Side-chain choices in a nanobody against a Bacteroidota host attachment protein

Target, a host attachment protein from Bacteroidota: MRKNIGIWIDTKQAFIIKVTNNNHSIKKIESNIETRERVPGESKKYGRFGGQYMTFEKNKLNRRNIQTKKFFKQLLKEIINCDNVVLFGPSKMKKLFKKEIKSNMLVKDKLIGVYKSELLTENQLIAWVKDFYNKTTL

Starting nanobody, numbered sequentially along its chain: EVQLVESGGGLVQPGRSLTLSCAASGFKSGVVYVGWYRQAPGKQRELVAAIVFYGIKYADSVKGRFTISRDNAKNSIYLQMNSLRPEDTALYYCAAGVDPDEDDLYWGQGTQVTVSS

Here is the predicted structure of the unmutated complex.
């Protein structure tokens, strides 16, 4: 019996859909990645090359990178014991997570597709994953 | 061990039809991409037809004449070749796997198709 997983992922969340022949489950994982576009004090500058604005932007980017890595570590735990995983979603997050999977020797061979998909209802997410695996089994 | 075994090639006259078959075995993961490729003498291997998750692709030179299909219950991939032309003469290969762009396809040994009077 194959342990097949679909992950719908965007910047804010992932849905982990596990399917077997007769059963399915769905689990939501929040990313906790800060996505606010403006930060108080952002307009303060200390000359063109003074670096206060550049340092602030570097710190914000670094924090988002740390949050993203933490999110991906949670997702990797969900797939370590599966046979196959497919990714789908609307944003660059699916491609970033693909890169994370491909760099991990334990899971890199489990990824069998990455597809664009807007957010669906939970029932539609489950149906999408079931349909994918029904069409790709040999 | 993953194996892909092509059959159905042969010598045929122009305008006739052939069906190529590819028997797949030993896959442990899902197979998302299936395709037929061909290589004529002195030429590079080229894609003839492929099934991907959302669709089917054909080389321009075979559109309307060739049809790819897969039968997952029989672990088989087919290429129906109609209205064969001398320029279709080639060694035809079955390929299957996940992503042709990331070198993760398995290949058969090929079956020869020769179209000549």
């Amino acid at each position: 019996m194959r342990k097949n997983i679909g992950i719908w992922i965007d910047t804010k969340q992932a849905f982990i859909i596990k399917v077997t022949n007769n059963n399915h489950s769905i689990k939501k994982i929040e990313s906790n990645i800060e996505t606010r576009e403006r930060v108080p004090g952002e307009s303060k500058k200390y000359g063109r090359f003074g670096g206060q604005y550049m340092t602030f932007e570097k710190n914000k980017l670094n924090r988002r990178n740390i949050q993203t890595k933490k999110f991906f570590k949670q997702l990797l735990k969900e797939i370590i014991n599966c046979d196959n995983v497919v990714l789908f979603g609307p944003s660059k997050m699916k491609k970033l997570f693909k890169k994370e999977i491909k760099s991990n020797m334990l899971v890199k061979d489990k990824l069998i597709g990455v597809y664009k998909s807007e957010l669906l209802t939970e029932n539609q997410l489950i149906a999408w994953v079931k349909d994918f695996y029904n069409k790709t089994t040999l | 061990e993953v194996q892909l075994v092509e059959s159905g090639g042969g010598l045929v006259q122009p305008g006739r039809s052939l069906t190529l078959s590819c028997a797949a075995s030993g896959f442990k993961s899902g197979v998302v991409y299936v395709g037929w490729y061909r290589q004529a003498p002195g030429k590079q291997r080229e894609l003839v037809a492929a099934i991907v998750f959302y669709g089917i692709k054909y080389a321009d030179s075979v559109k309307g004449r060739f049809t790819i299909s897969r039968d997952n219950a029989k672990n088989s991939i087919y290429l129906q070749m109609n209205s064969l032309r001398p320029e279709d003469t080639a060694l035809y290969y079955c390929a299957a796997g996940v992503d042709p762009d990331e070198d993760d396809l398995y290949w058969g040994q090929g079956t020869q198709v020769t179209v000549s009077s």

All structures and effects on binding described here are computed predictions, presumably reasonable guesses, and none has been measured.

1. The first candidate changes the binder's Val32 to Leu in CDR1, and it is a far poorer predicted binder than the start. Valine rests against the target's Ile112, Phe132 and Thr136, whereas the leucine variant cannot be placed on the target with confidence. Both side chains are hydrophobic, but leucine is longer and branches farther from the backbone, so the likely difficulty is a lack of room.

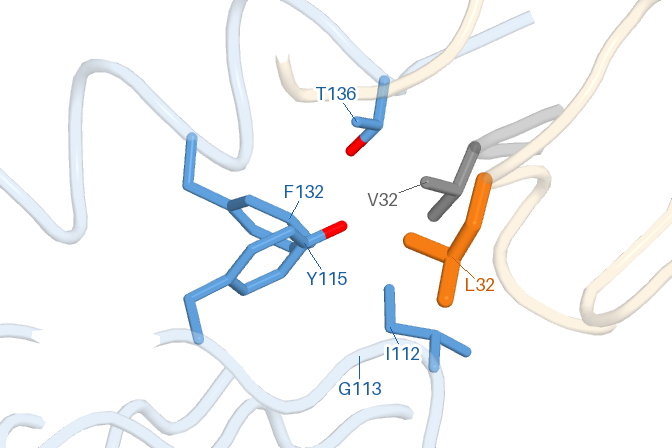
Val32 to Leu is overlaid on the earlier pose near target Ile112, Phe132 and Thr136, with the old side chain gray, the new one orange and the target's residues blue. Each close-up shows one of several predicted models, with close polar atoms joined by dashes; the text goes by what most predictions agree on, which may be fewer bonds.

2. Lys28 to Thr, also in CDR1, is predicted to be neutral. The lysine only grazes target Arg2, and the threonine does little more, brushing Arg2 and Asn84. In this pose the long, positive side chain seems to contribute little, and the starting sequence remains the best design so far.

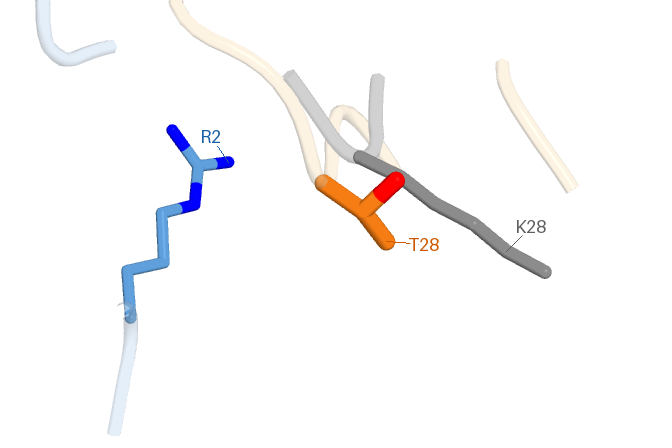
Lys28 to Thr is shown with target Arg2.

3. Two CDR1 mutations come together, Ser29 to Thr and Val32 to Ser, and they give a better predicted binder. Ser29 lay at the fringe of target Arg2 and Asn84, while Thr29 hydrogen-bonds to the backbone of target Asp109. Ser32 keeps valine's packing against target Phe132, adds packing and a hydrogen bond with Tyr115, and bonds to the Ile112 backbone through both its own backbone and its hydroxyl. The pose shifts as well. The binder's Gly30 and Val31 release target Asn84, Thr136 and Leu138, while its Lys28 settles against Asp109 and its Val98 against Leu111 and Gly113. A small polar residue at 32 plausibly lets CDR1 approach the target's backbone, although this comparison cannot divide the credit. Both mutations are carried forward.

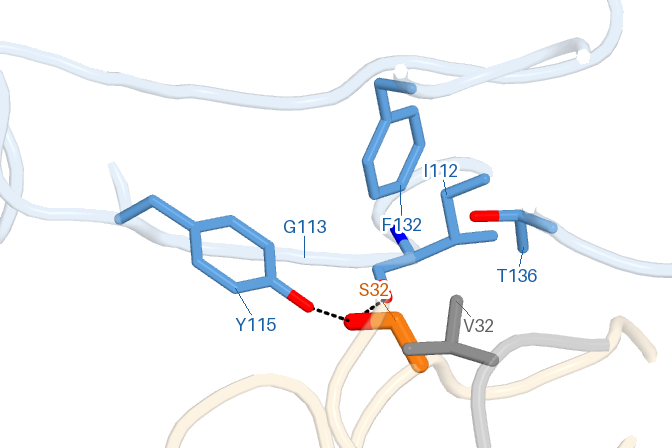
Val32 to Ser is shown among target Ile112, Tyr115 and Phe132.

4. Combining Phe53 to Val in CDR2 with Asp99 to Thr in CDR3 is predicted to be strongly deleterious. In the best design so far, Phe53 lies among the target's Tyr115, Trp128, Phe132 and Lys135, and Asp99 forms salt bridges with target Lys95 and Lys98 while touching Val114. No reliable binding arrangement emerges for the candidate. Valine gives up an aromatic ring and threonine gives up a negative charge, and either loss could be responsible.

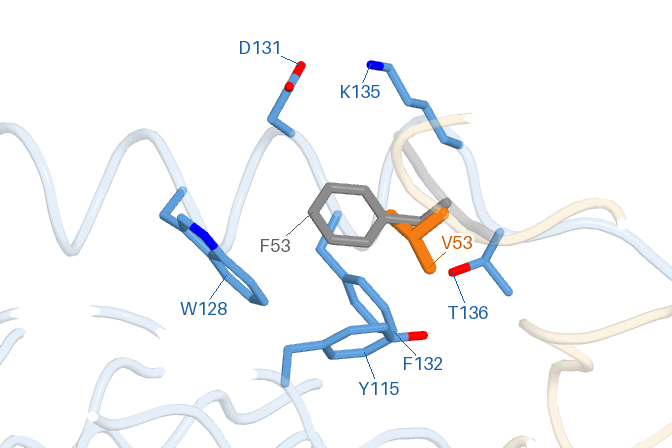
Phe53 to Val is shown with target Tyr115, Trp128, Phe132 and Lys135.

5. Changing Asp104 to Glu in CDR3 leaves predicted binding about the same. Aspartate forms a salt bridge with target Lys98, but the longer glutamate finds no lasting partner. The pose shifts, and the binder's Glu102 pairs with Lys98 instead. CDR1 also trades contacts, regaining target Asn84 and Leu138 while giving up contacts with Asp109 and the backbone-to-backbone bond from Ser32 to target Ile112. Neighbouring acidic residues in CDR3 can apparently stand in for one another here. The mutation is not kept.

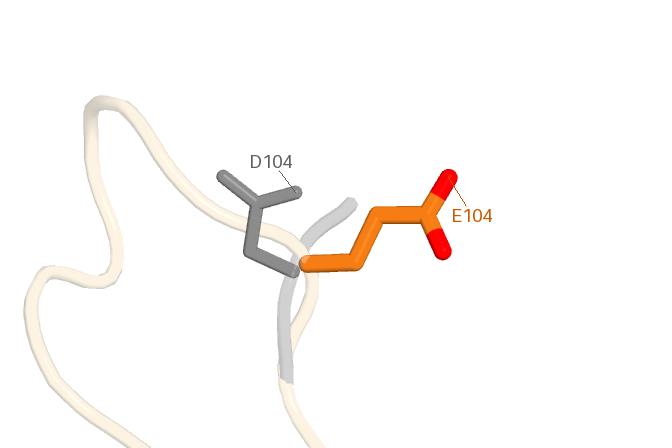
Asp104 to Glu is shown with the old binder overlaid on the new pose and no target residue near enough to draw.

6. This candidate carries Ser32 to Phe in CDR1 and Asp99 to Trp in CDR3, and it is a much poorer predicted binder. Its position on the target is uncertain, so we can reason only from what is removed: the hydroxyl that bonds to target Ile112 and Tyr115, and the carboxylate that pairs with target Lys95 and Lys98. Large rings could also crowd either site, and the two effects cannot be separated.

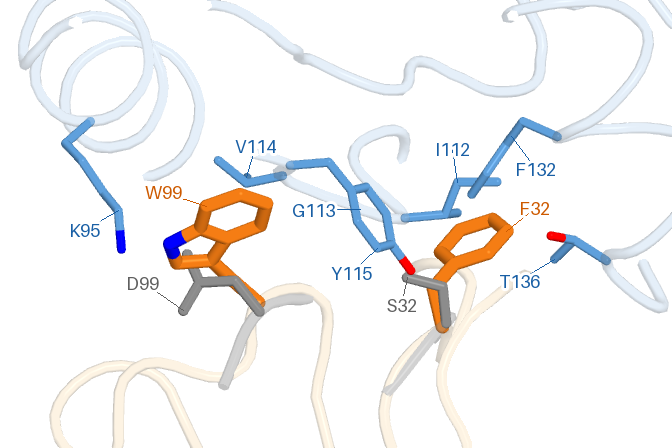
Ser32 to Phe and Asp99 to Trp are overlaid on the earlier pose near target Lys95, Ile112, Val114, Tyr115 and Phe132.

7. With Gly30 to Arg in CDR1 and Asp99 to Pro in CDR3, the predicted effect is severely deleterious. Gly30 only skims target Ile112, whereas Asp99 engages the target's Lys95, Lys98 and Val114, and the variant has no dependable placement. Proline removes the charge and constrains the backbone, while arginine adds bulk where glycine allowed flexibility. Blame cannot be assigned to either alone.

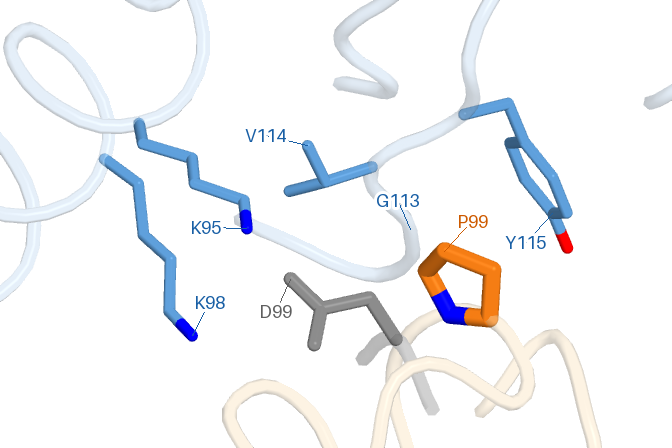
Asp99 to Pro is shown beside target Lys95, Lys98 and Val114.

8. Phe53 to Asp, alone in CDR2, makes a far poorer predicted binder. The phenyl ring's packing against target Tyr115, Trp128, Phe132 and Lys135 gives way to a complex too uncertain to interpret. This mostly aromatic pocket probably needs a broad nonpolar surface. A short carboxylate offers little of that and is costly to remove from water, even with a lysine nearby.

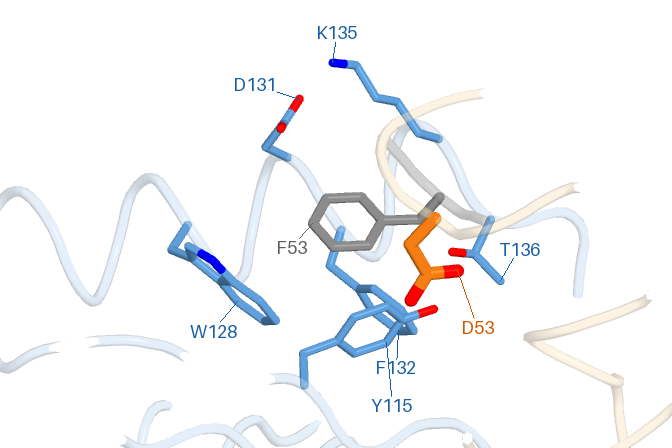
Phe53 to Asp is overlaid on the earlier pose among target Tyr115, Trp128, Phe132 and Lys135.

9. In CDR1, Thr29 to Lys has a neutral predicted effect. Threonine's hydrogen bond to the backbone of target Asp109 is replaced by bonds from the lysine to target Asn84 and the backbone of Asp83. One polar attachment seems to be worth about as much as the other, and Thr29 stays.

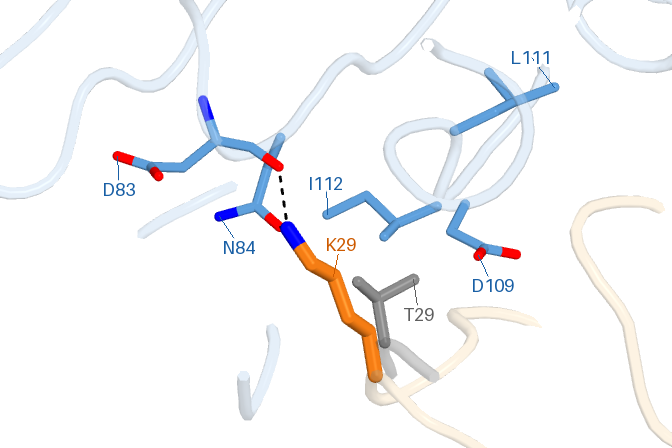
Thr29 to Lys is shown with target Asp83, Asn84 and Asp109.

10. Mutating Asp99 to Tyr in CDR3 is predicted to be highly deleterious. Tyrosine cannot reproduce the salt bridges to target Lys95 and Lys98, and the nanobody no longer settles into a credible pose. This single mutation shows that a change at 99 can be enough for a large predicted loss. Every replacement tried there removes the negative charge, which suggests that charge matters, though tyrosine's bulk beside target Val114 may also contribute.

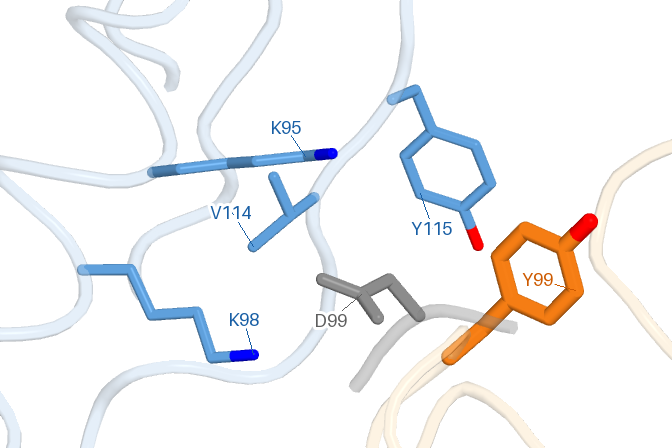
Asp99 to Tyr is shown near target Lys95, Lys98 and Val114.

11. The candidate with Phe53 to Asn in CDR2 is a much poorer predicted binder. It lacks the ring that sat against target Tyr115, Trp128 and Phe132, and no trustworthy pose is found. Asparagine is close to aspartate in size but uncharged, so charge alone is unlikely to explain candidate 8. The shared problem appears to be a small polar group in a site suited to an aromatic one.

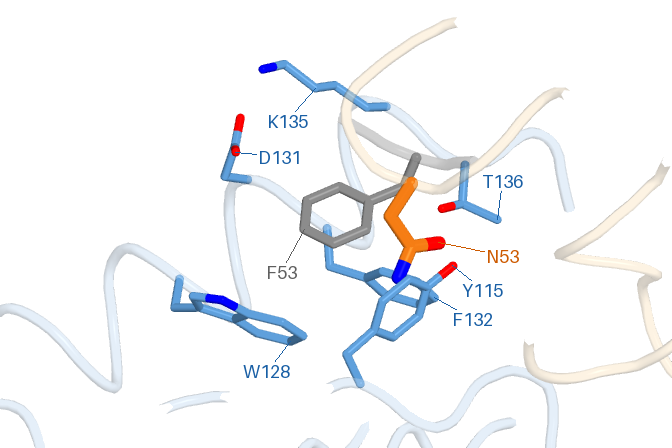
Phe53 to Asn is overlaid on the earlier pose beside target Tyr115, Trp128 and Phe132.

12. For Val98 to Tyr in CDR3, the prediction is strongly deleterious. Valine fits along the target stretch from Leu111 to Val114, and its backbone hydrogen-bonds to that of Val114. With tyrosine, the binding geometry is unresolved. Backbone pairing requires the chains to lie close together, and a large ring probably cannot fit where the compact valine does.

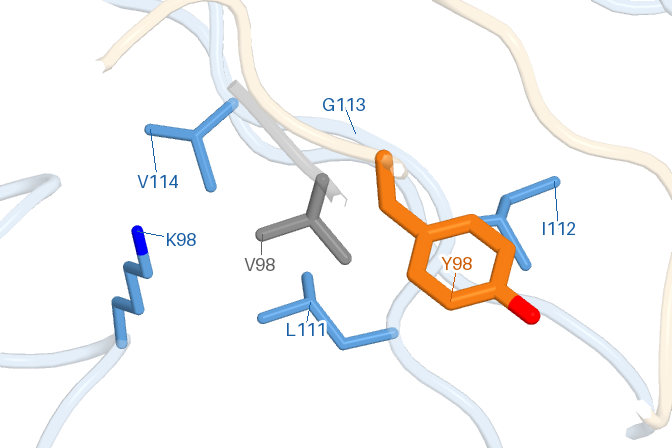
Val98 to Tyr is shown against target Leu111, Ile112, Gly113 and Val114.

13. Lys28 to Asn in CDR1 is predicted to be beneficial. The lysine packs against target Asp109 and forms a salt bridge with it. Asparagine instead hydrogen-bonds to target Asn84 and the Asp109 backbone, and it rests on Ile112. Elsewhere, the binder's Thr29 loses its bond to Asp109, and its Asp101 loses a salt bridge to target Lys95. A short amide, able both to donate and to accept hydrogen bonds, may suit this spot better than a long, flexible charged chain. The neutral threonine of candidate 2 was tried before the pose shifted, so it is not a direct comparison. Asn28 joins the best design so far.

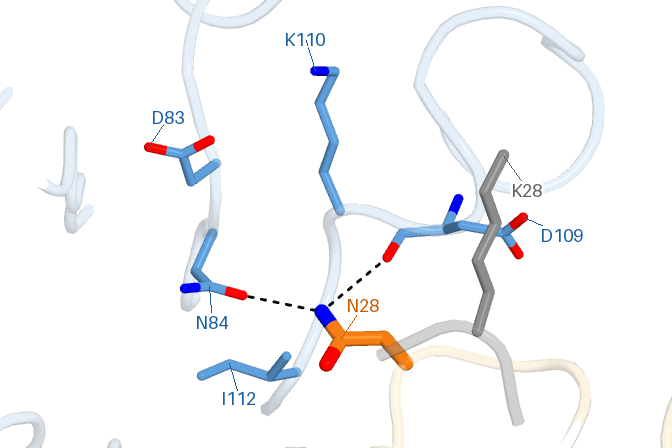
Lys28 to Asn is shown with target Asn84, Asp109 and Ile112.

14. Changing Thr29 to Ser restores the starting residue at this CDR1 position and yields a poorer predicted binder. Thr29 now has no persistent contact with the target. Serine hydrogen-bonds to target Asn84 and the Asp109 backbone, but the binder's Asn28 loses those same bonds. The exchange does not fully explain the decline; threonine may help by shaping the loop around Asn28. Thr29 is retained.

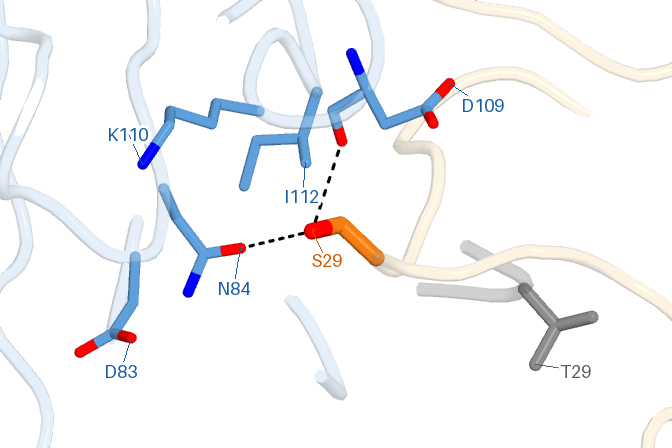
Thr29 to Ser is shown near target Asn84 and Asp109, with the old binder overlaid on the new pose.

15. In CDR2, Val52 to Asp produces a better predicted binder. Valine makes no consistent contact, whereas aspartate lies against target Tyr115. The nearby binder residue Tyr54 gains hydrogen bonds to target Trp128 and the Lys116 backbone and also packs against Trp128, while Asn28 loses its bond to target Asn84. Since Asp52 forms no salt bridge with the target, the benefit may be partly indirect, through a CDR2 conformation that presents Tyr54 more favorably. The mutation is carried forward.

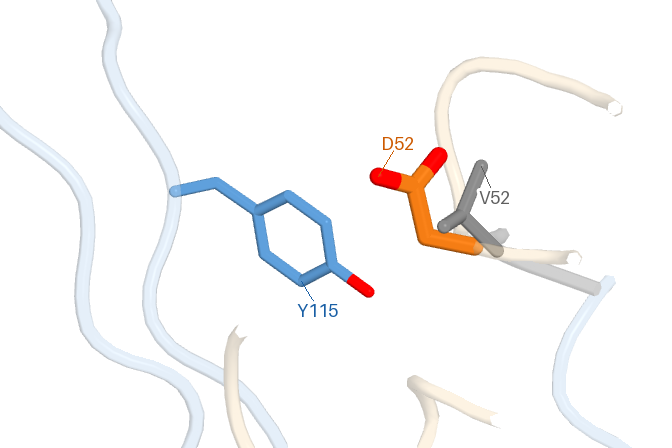
Val52 to Asp is shown beside target Tyr115.

16. Phe53 to Tyr in CDR2 comes out neutral in the prediction. Both rings pack against target Tyr115, Trp128, Asp131, Phe132 and Lys135, and both residues bond to Tyr115 through their backbone. The new hydroxyl adds a hydrogen bond to Asp131, which perhaps only repays the cost of taking it out of water. Phe53 stays in place.

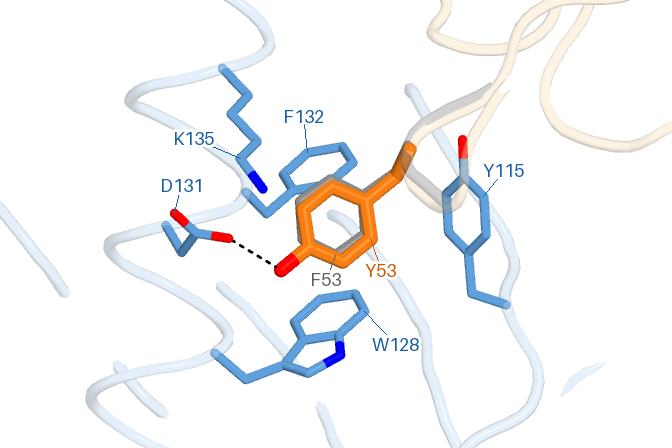
Phe53 to Tyr is shown among target Tyr115, Trp128, Asp131 and Phe132.

17. At the same position, Phe53 to Trp gives a far poorer predicted binder. Tryptophan touches the same target residues as phenylalanine, but the hydrogen bond from its backbone to target Tyr115 is gone. The larger double ring may push the loop out of position. Taken with the other variants at 53, this suggests that the pocket selects for size as well as aromatic character.

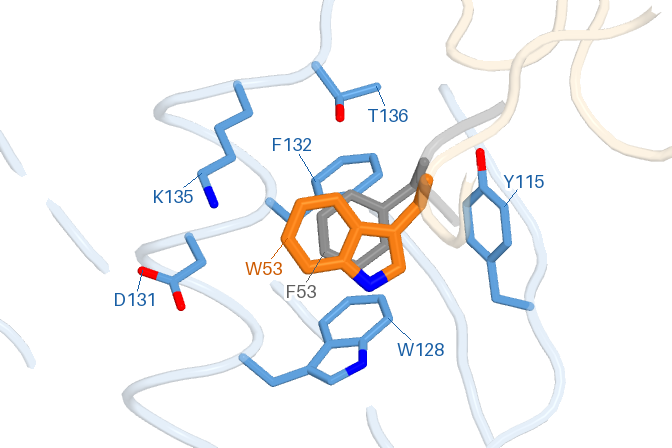
Phe53 to Trp is shown with target Tyr115, Trp128, Phe132 and Lys135.

18. Ser32 to Arg in CDR1 is predicted to be strongly deleterious. Arginine preserves the backbone pairing with target Ile112 and the packing against Phe132, and it adds a bond to the Phe132 backbone and contact with Thr137. However, serine's side-chain bond to Ile112 and its contacts with Tyr115 disappear. The binder's Val31 gains contact with target Ile112, while its Tyr54 stops packing against Trp128. The new contacts apparently cannot replace the close fit of a small hydroxyl, so Ser32 is kept.

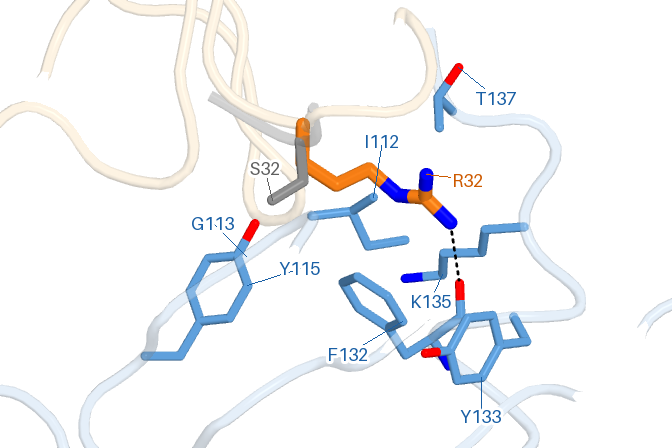
Ser32 to Arg is shown near target Ile112, Tyr115, Phe132 and Thr137.

The best design overall is candidate 15, which carries Lys28 to Asn, Ser29 to Thr, Val32 to Ser and Val52 to Asp. It is a far better predicted binder than the start, and its interface is modelled with confidence.

Final sequence: EVQLVESGGGLVQPGRSLTLSCAASGFNTGVSYVGWYRQAPGKQRELVAAIDFYGIKYADSVKGRFTISRDNAKNSIYLQMNSLRPEDTALYYCAAGVDPDEDDLYWGQGTQVTVSS

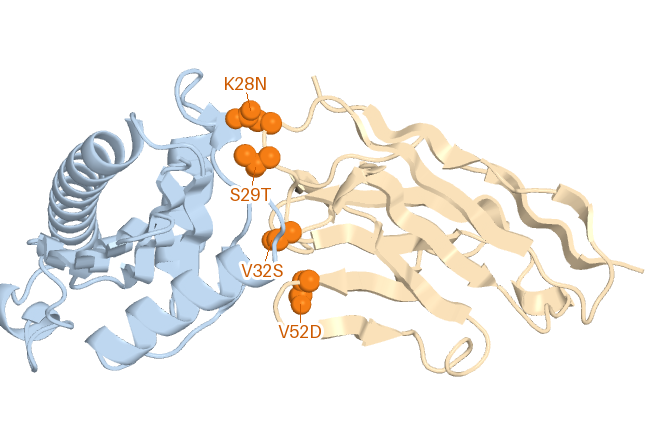
The whole final complex is shown with the target pale blue, the binder pale orange and the side chains that differ from the start as orange spheres.

The predictions favor a binder whose interface rests on positions 32, 53, 98 and 99. At 32 they favor a small side chain, with serine able to bond to target Ile112 and Tyr115. At 53 they favor phenylalanine or tyrosine, filling the pocket lined by target Tyr115, Trp128 and Phe132. A compact valine at 98 suits backbone pairing with target Val114. Aspartate at 99, joined by the binder's Asp101 and Asp104, meets the positive charge of target Lys98.

Around this core, the favored binder has asparagine at 28 against target Asp109, with threonine in preference to serine beside it at 29. It also has aspartate at 52 against target Tyr115, with Tyr54 reaching target Lys116 and Trp128. The predictions argue against longer side chains such as leucine or arginine at 32, small polar residues or tryptophan at 53, a bulky ring at 98, and exchanging the acid at 99 for a large uncharged residue.